# Fitting a minibinder to a DUF1905 protein

Exposed aromatic rings and positive charges make different demands on a binder. Rings generally favor nonpolar cover, while charged groups need water or a polar partner. The site considered here, on a DUF1905 domain-containing protein from Campylobacterota, presents both, and an 84-residue helical minibinder has to accommodate them side by side. All structures and effects described here are computed, with predicted complexes judged at their interface, and none is measured.

Target sequence: MCNTIQKSYKFKSVLIQPNGWVFAPLPSSLKIEAVHPFGRTPIVATIDNNSWNTSIWTQKDGQSMIAIPKKIRGSLCKGDTVKIKFIFDHDRFV

Starting binder: QNMEDRLYELVKRVAELAKEGKEKEARKLLEQAARIAVEEDEESGRMIVGLQLDGAMPEEEKRKYFEIFERAVRRVKKELEAQQ

Predicted starting complex, target first:
Amino acid sequence: MCNTIQKSYKFKSVLIQPNGWVFAPLPSSLKIEAVHPFGRTPIVATIDNNSWNTSIWTQKDGQSMIAIPKKIRGSLCKGDTVKIKFIFDHDRFV
Amino acid sequence: QNMEDRLYELVKRVAELAKEGKEKEARKLLEQAARIAVEEDEESGRMIVGLQLDGAMPEEEKRKYFEIFERAVRRVKKELEAQQ
């Protein structure tokens, strides 16, 4: 029996690029509370079989999103739909 | 300690120093952040620093400090190119 049970979250997102960087907005049904100042919640995210350490960034209006680096998204760009899986990275909450 | 956490702590201290009016000390930390980003993952480092500054300070200040970071990134890249 694993001593730690981590829930995984999955969602589809249409990529946006409001300021030169590409983001995957989270659906409003996923309520994310920031655990660090500046709206940051550490996660491990996965697109396809590519996992990376990152964070969910939550704006003051409550909109949460994940920034997608080019090395992860490859040729995907704004307007493309991606399936994202993530788990909270509790070791980075401290 | 992964790059995002290291950059997060540096920029948090940058914001604290900026509020105290200690711009020279804040600049030195941004230069450290730039080196980490260039050595490990420049695109991700740039994104992390930009998102944190956007959340940490008013627009005018964030543009000032992000430009300091960007200049430091360019300097580090030239330094590494000269080592080839």

The binder meets the target mainly through its first and third helices. Each mutant is made from, and compared with, the best design so far, initially the starting binder.

## E to L at position 4, Y to N at position 8

The binder's E4 forms salt bridges with target R40 and R92, hydrogen-bonds to S55 and touches T54. Its Y8 lies against target H36, F38 and R40 and hydrogen-bonds to the P37 backbone. Predicted affinity is far lower, and the mutant cannot be placed reliably. Losing either the charge or the ring could be responsible.

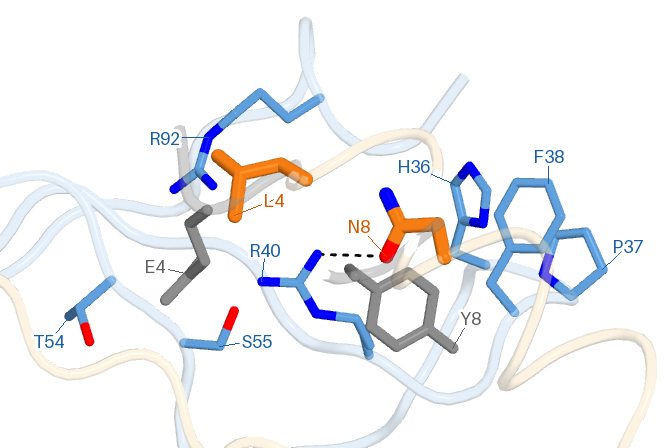
E to L at position 4 and Y to N at position 8 near target F38, R40 and R92, with old side chains gray, new ones orange and target residues blue. These views use one predicted model apiece and draw its polar contacts as dashes; the text counts only contacts that most of the models share.

## N to F at position 2, E to G at position 43

Binder N2 only grazes target N53 and R92, while binder E43 rests on P69 and K70 and hydrogen-bonds to the K70 backbone. The pair is predicted to be very harmful, leaving the binding mode uncertain. Glycine removes a contacting side chain and may loosen the third helix, though the phenylalanine could also contribute.

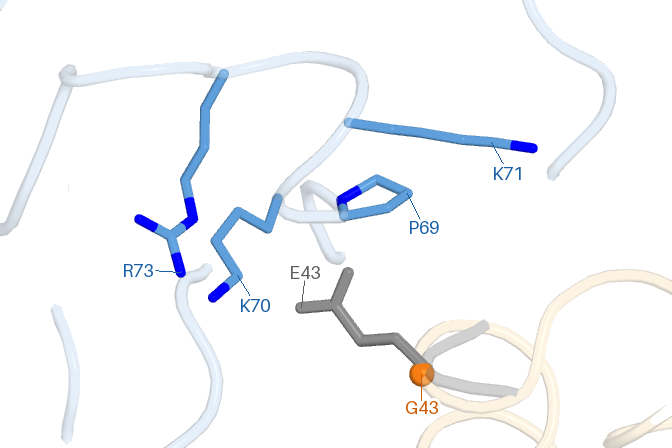
E to G at position 43, with target P69, K70 and K71.

## E to Q at position 4, Q to M at position 52, G to D at position 55

Binder E4 pairs with the target arginines, Q52 leans on target W57, and G55 brushes target F38. This mutant comes out far behind in the prediction, with no dependable complex. Glutamine keeps glutamate's shape but cannot form salt bridges, which is one plausible cause among the three changes.

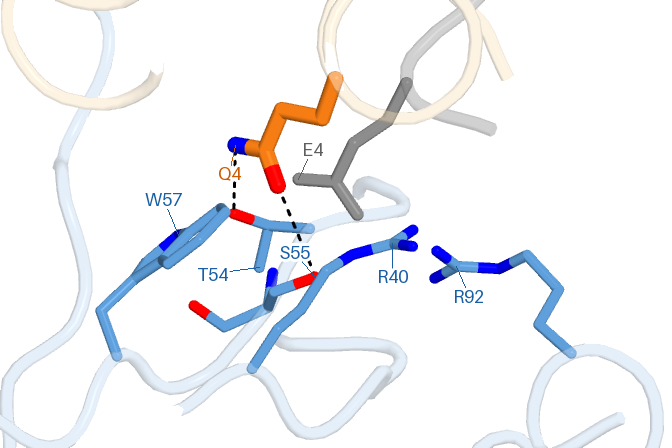
E to Q at position 4, with target R40, S55 and R92.

## D to N at position 41, G to W at position 55, F to L at position 66

Binder D41 makes a salt bridge with target K71; G55 and F66 skim target F38 and W21, respectively. The mutant scores below the starting binder, and its placement is unclear. The lost charge pair or crowding by tryptophan might explain this.

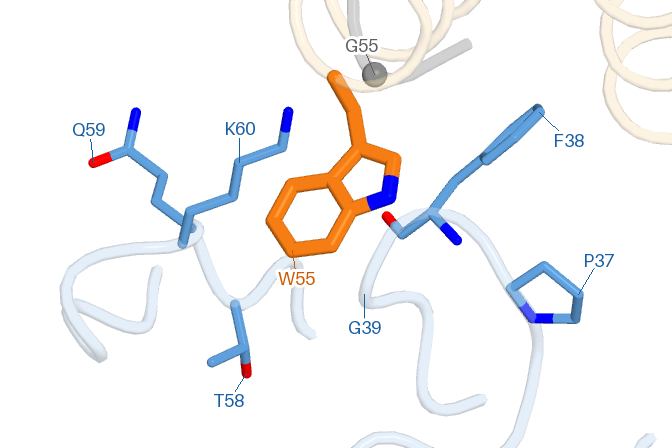
G to W at position 55, with target P37, F38 and Q59.

## E to Y at position 4

This substitution alone replaces the binder glutamate that bridges target R40 and R92. The modelled interface deteriorates sharply, and no trustworthy arrangement emerges. Here the effect belongs to one position: a bulky, neutral ring apparently cannot replace a carboxylate between two arginines.

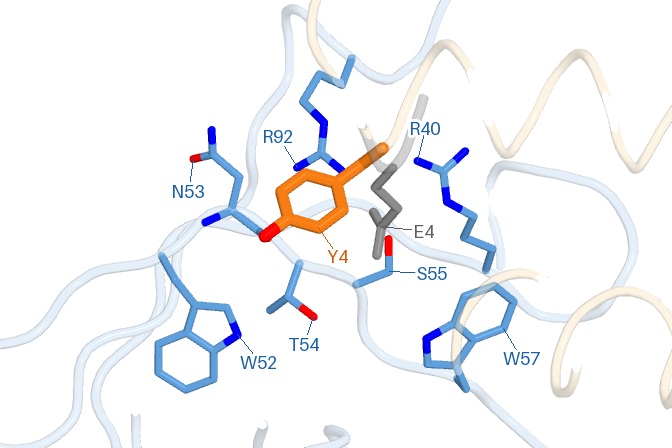
E to Y at position 4, with target R40, T54 and R92.

## Q to L at position 52

Binder Q52 holds a polar amide against target W57. Predicted affinity is higher with leucine, and this becomes the best design so far. L52 touches the same tryptophan, probably offering a better nonpolar surface with no amide to strip of water. The gain comes even though binder Y8 loses its hydrogen bond to target P37.

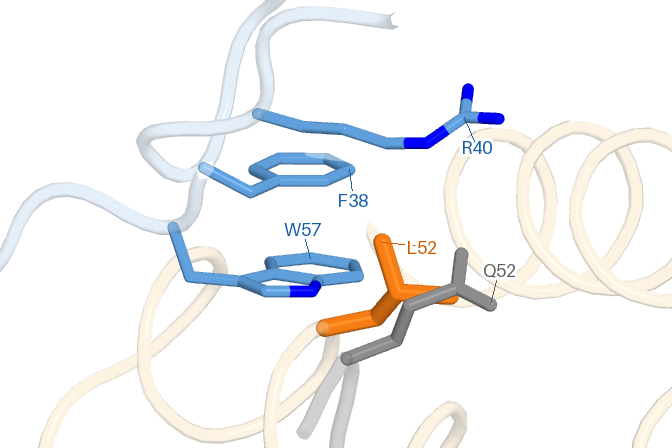
Q to L at position 52, with target F38, R40 and W57.

## E to A at position 4, S to K at position 44, L to Y at position 52

Binder E4 holds the target arginines, S44 has no stable contact, and L52 covers target W57. The combination is predicted to be harmful. The binder sits differently: A4 and K44 make no lasting contact, and Y52 meets target W21 and F23. Losing the salt bridges may free it to shift.

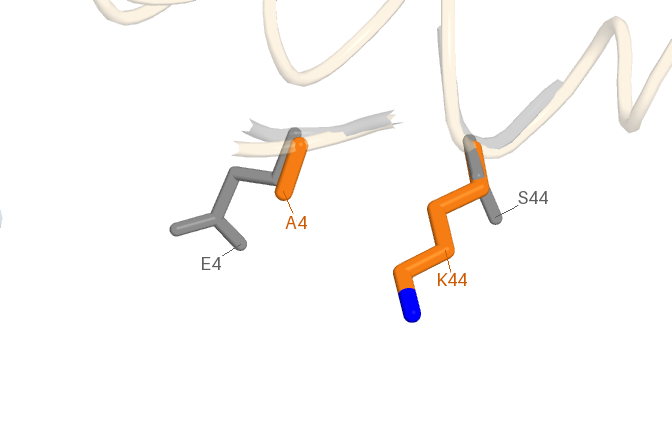
E to A at position 4 and S to K at position 44, with no target residue near enough to draw.

## E to N at position 4, A to I at position 56

Besides the salt-bridging E4, this mutant replaces binder A56, which nestles against target F38. It scores far below the best design so far and finds no convincing placement. Asparagine is short and neutral, consistent with a need for charge at position 4; branched isoleucine may also crowd F38.

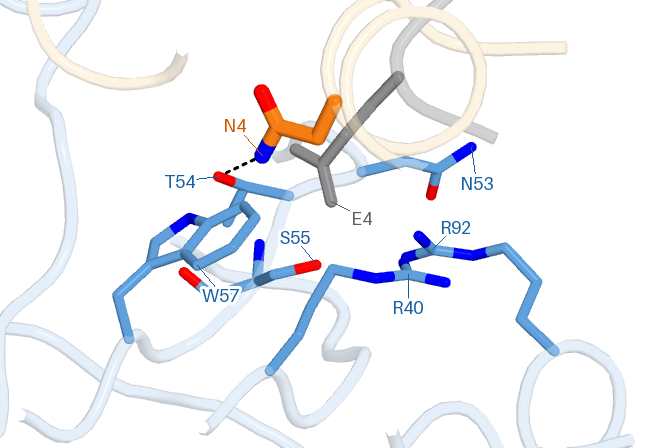
E to N at position 4, with target R40, S55 and R92.

## D to N at position 5, E to Q at position 43, L to Y at position 52

Binder D5 also forms salt bridges with target R40 and R92. Binder E43 now lies against target W21, and L52 against W57. Predicted affinity is much lower, with the docking unresolved. Two negative charges vanish as a large ring arrives, so the cause cannot be singled out.

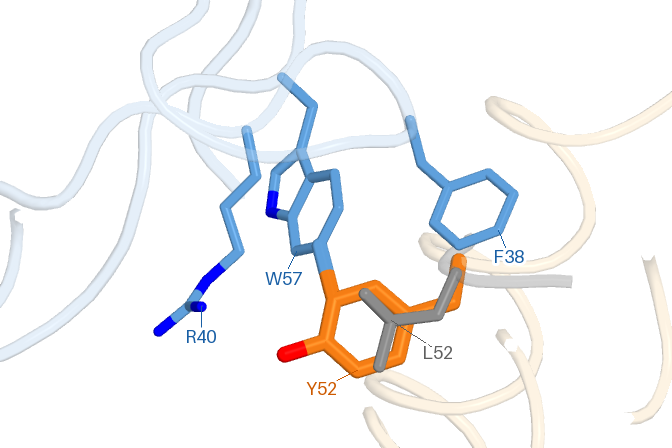
L to Y at position 52, with target F38, R40 and W57.

## D to L at position 5, A to D at position 56

Binder D5 faces the target arginines, and A56 faces target F38. In the prediction this mutant falls far behind, lacking a reliable complex. Both substitutions look mismatched, since they would put a hydrocarbon beside charges and a charge beside a ring.

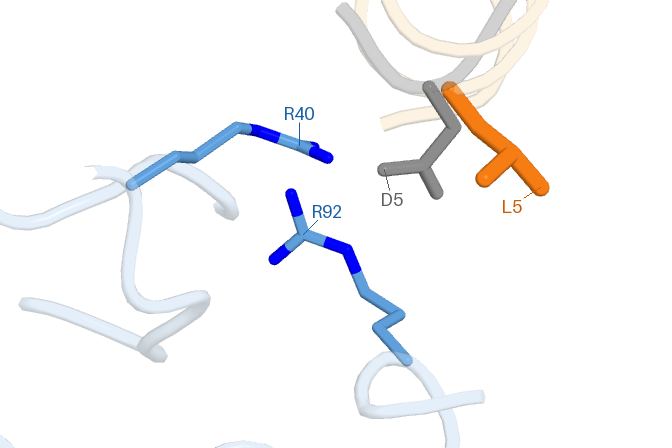
D to L at position 5, with target R40 and R92.

## A to K at position 15, R to K at position 46

Binder A15 hardly reaches target F38, and R46 has no consistent partner. The modelled interface improves, so both lysines are carried forward. K15 lies against F38, while K46 grazes target W21. Lysine's hydrocarbon stem may cover a ring while its charge stays in water, but neither substitution is tested alone.

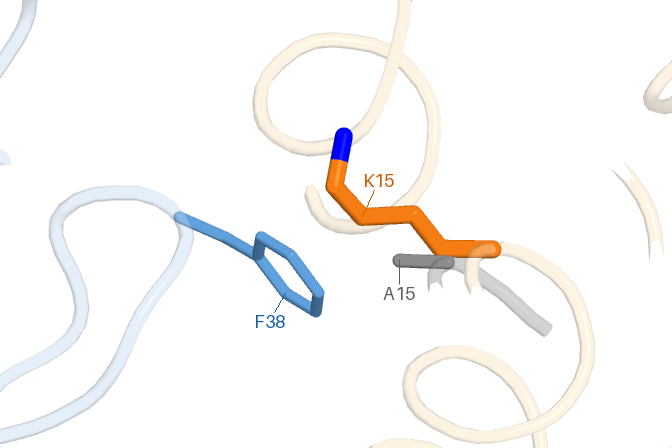
A to K at position 15, with target F38.

## N to T at position 2, S to Y at position 44, M to R at position 47

Binder N2 makes glancing contact with target N53 and R92, as S44 does with P69. Binder M47 rests on target W21 and A67. Together the substitutions are predicted to be strongly harmful. T2 meets target N53, Y44 covers A67 and P69, and R47 lies against W21 and F23. Binder I48 gains target W57, while E43 loses K70. Burying arginine's charge among rings may outweigh the added contacts.

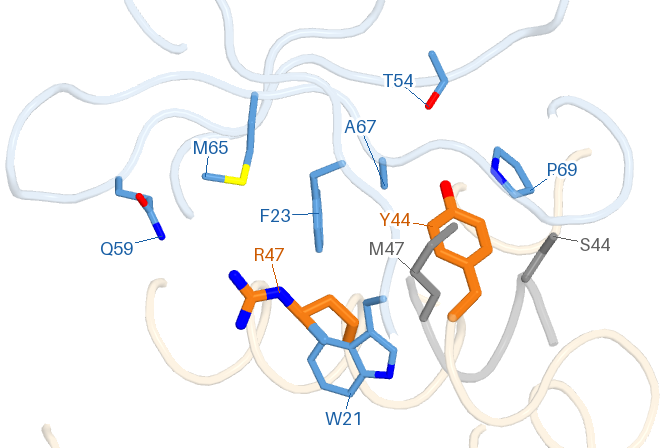
S to Y at position 44 and M to R at position 47, with target W21, F23, A67 and P69.

## K to A at position 15, L to M at position 52, L to K at position 80

Binder K15 touches target F38, L52 touches W57, and L80 lies outside the interface. The mutant scores below the best design so far. A15 still meets F38, M52 reaches both F38 and W57, and K80 finds no partner; binder E43 loses target K70. These contacts do not clearly explain the decline.

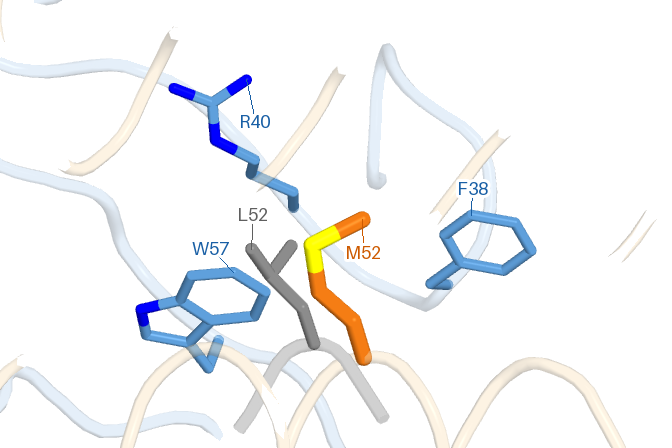
L to M at position 52, with target F38, R40 and W57.

## D to N at position 41, L to K at position 52

Binder D41 starts out paired with target K71, and L52 covers target W57. The modelled interface deteriorates severely, with no well-defined placement. Lysine would bring positive charge near target R40 and spoil a nonpolar contact, although removing the acid at position 41 may matter too.

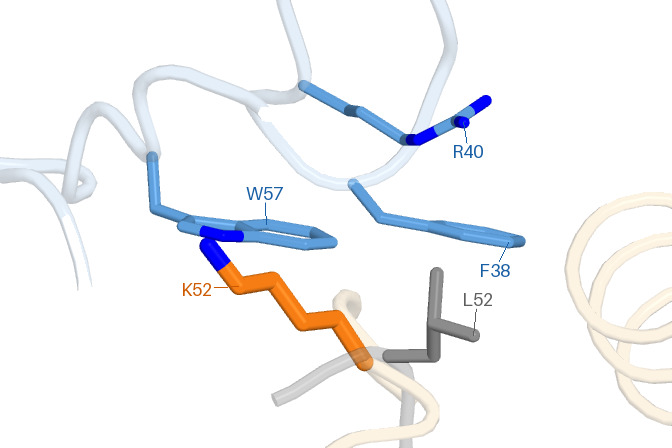
L to K at position 52, with target F38, R40 and W57.

## M to G at position 47, L to Q at position 52

Binder M47 contacts target W21 and A67, and L52 contacts W57. Predicted affinity drops steeply, and the complex becomes uncertain. Restoring glutamine undoes an earlier gain, but the starting binder docks with it, so glycine probably adds damage by removing ring cover and weakening the helix.

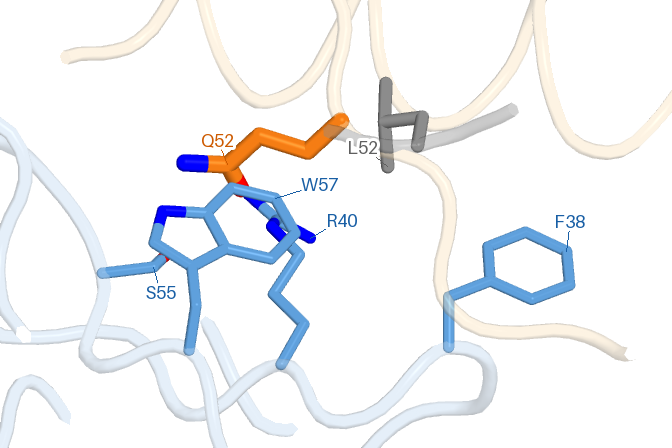
L to Q at position 52, with target F38, R40 and W57.

## S to Y at position 44, M to A at position 47, G to Y at position 50

Binder S44 and G50 only brush target P69 and W21, respectively, while M47 rests on W21 and A67. This mutant comes out ahead in the prediction and becomes the best design so far. Y44 hydrogen-bonds to target T54 and covers A67, I68 and P69. A47 meets target W21 and F23, and Y50 lies against W21. Binder N2, E4 and D41 gain hydrogen bonds, though E43 loses target K70.

Y44 also appears in the earlier mutant with R47, so its value seems to depend on context. Alanine may leave it room while keeping the patch nonpolar.

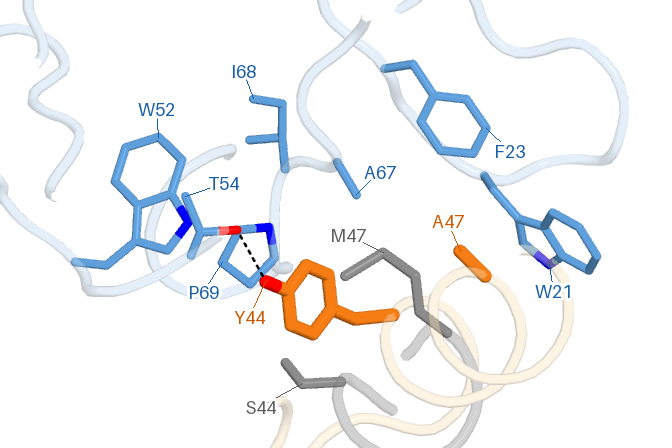
S to Y at position 44 and M to A at position 47, with target W21, F23, T54 and P69.

## E to A at position 43, Y to Q at position 44

Binder E43 touches and hydrogen-bonds to target W21, while Y44 spans T54 and A67 to P69. The mutant scores far below the best design so far. A43 scarcely reaches W21, and Q44 keeps only P69. Binder N2 and E4 lose hydrogen bonds, although Y8 gains contact with target H36 and P37. Stripping two neighboring side chains probably loosens the whole fit.

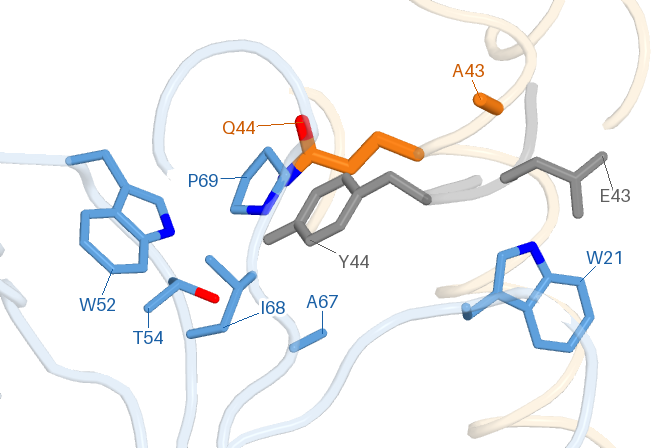
E to A at position 43 and Y to Q at position 44, with target W21, T54 and P69.

## A to V at position 37, E to D at position 43

Binder A37, in the second helix, has no regular target contact; E43 hydrogen-bonds to target W21. The pair is predicted to be helpful, and both substitutions are kept. V37 stays off the interface, while D43 makes a backbone hydrogen bond with W21 and touches target K70. Binder Y8 gains target H36 and P37, but N2, E4 and D41 each lose a hydrogen bond. The shorter acid may fit better beside K70, though valine could act indirectly.

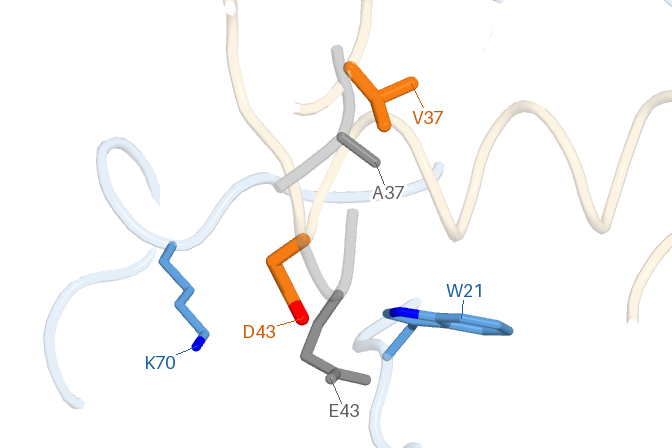
A to V at position 37 and E to D at position 43, with target W21 and K70.

## What the target wants from a binder

That last mutant is the best design overall. It scores far above the starting binder, and its interface is predicted with confidence.

Final binder: QNMEDRLYELVKRVKELAKEGKEKEARKLLEQAARIVVEEDEDYGKAIVYLLLDGAMPEEEKRKYFEIFERAVRRVKKELEAQQ

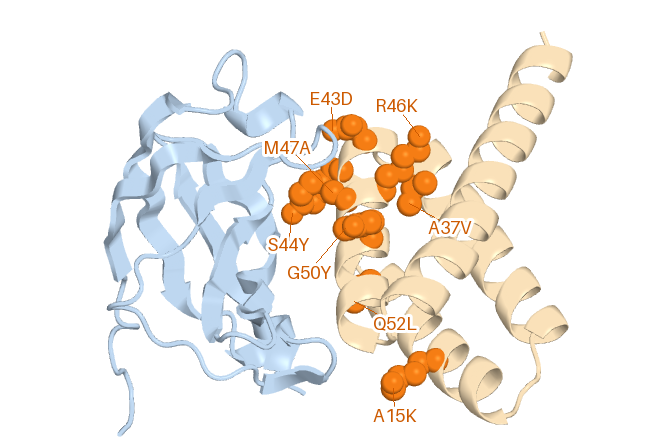
The final complex, with the target pale blue, the binder pale orange and side chains that differ from the start as orange spheres.

The predictions favor acids at binder positions 4 and 5, facing target R40 and R92, and at position 43, near K70. Every mutant that removes one falls behind, although only position 4 is tested alone.

Elsewhere they favor nonpolar cover. Leucine at binder position 52 has the clearest support, joining I48 and L51 over target W57. Binder Y8, small A56 and the stems of K12 and K15 surround target F38. Binder Y44 covers target A67 to P69 and hydrogen-bonds to W52 and T54, while K46, small A47, Y50 and F66 gather around target W21.

The changes to avoid, judging mostly from combined substitutions, are neutralizing those acids or D41, placing charge at positions 47, 52 or 56, and introducing glycine into the third helix.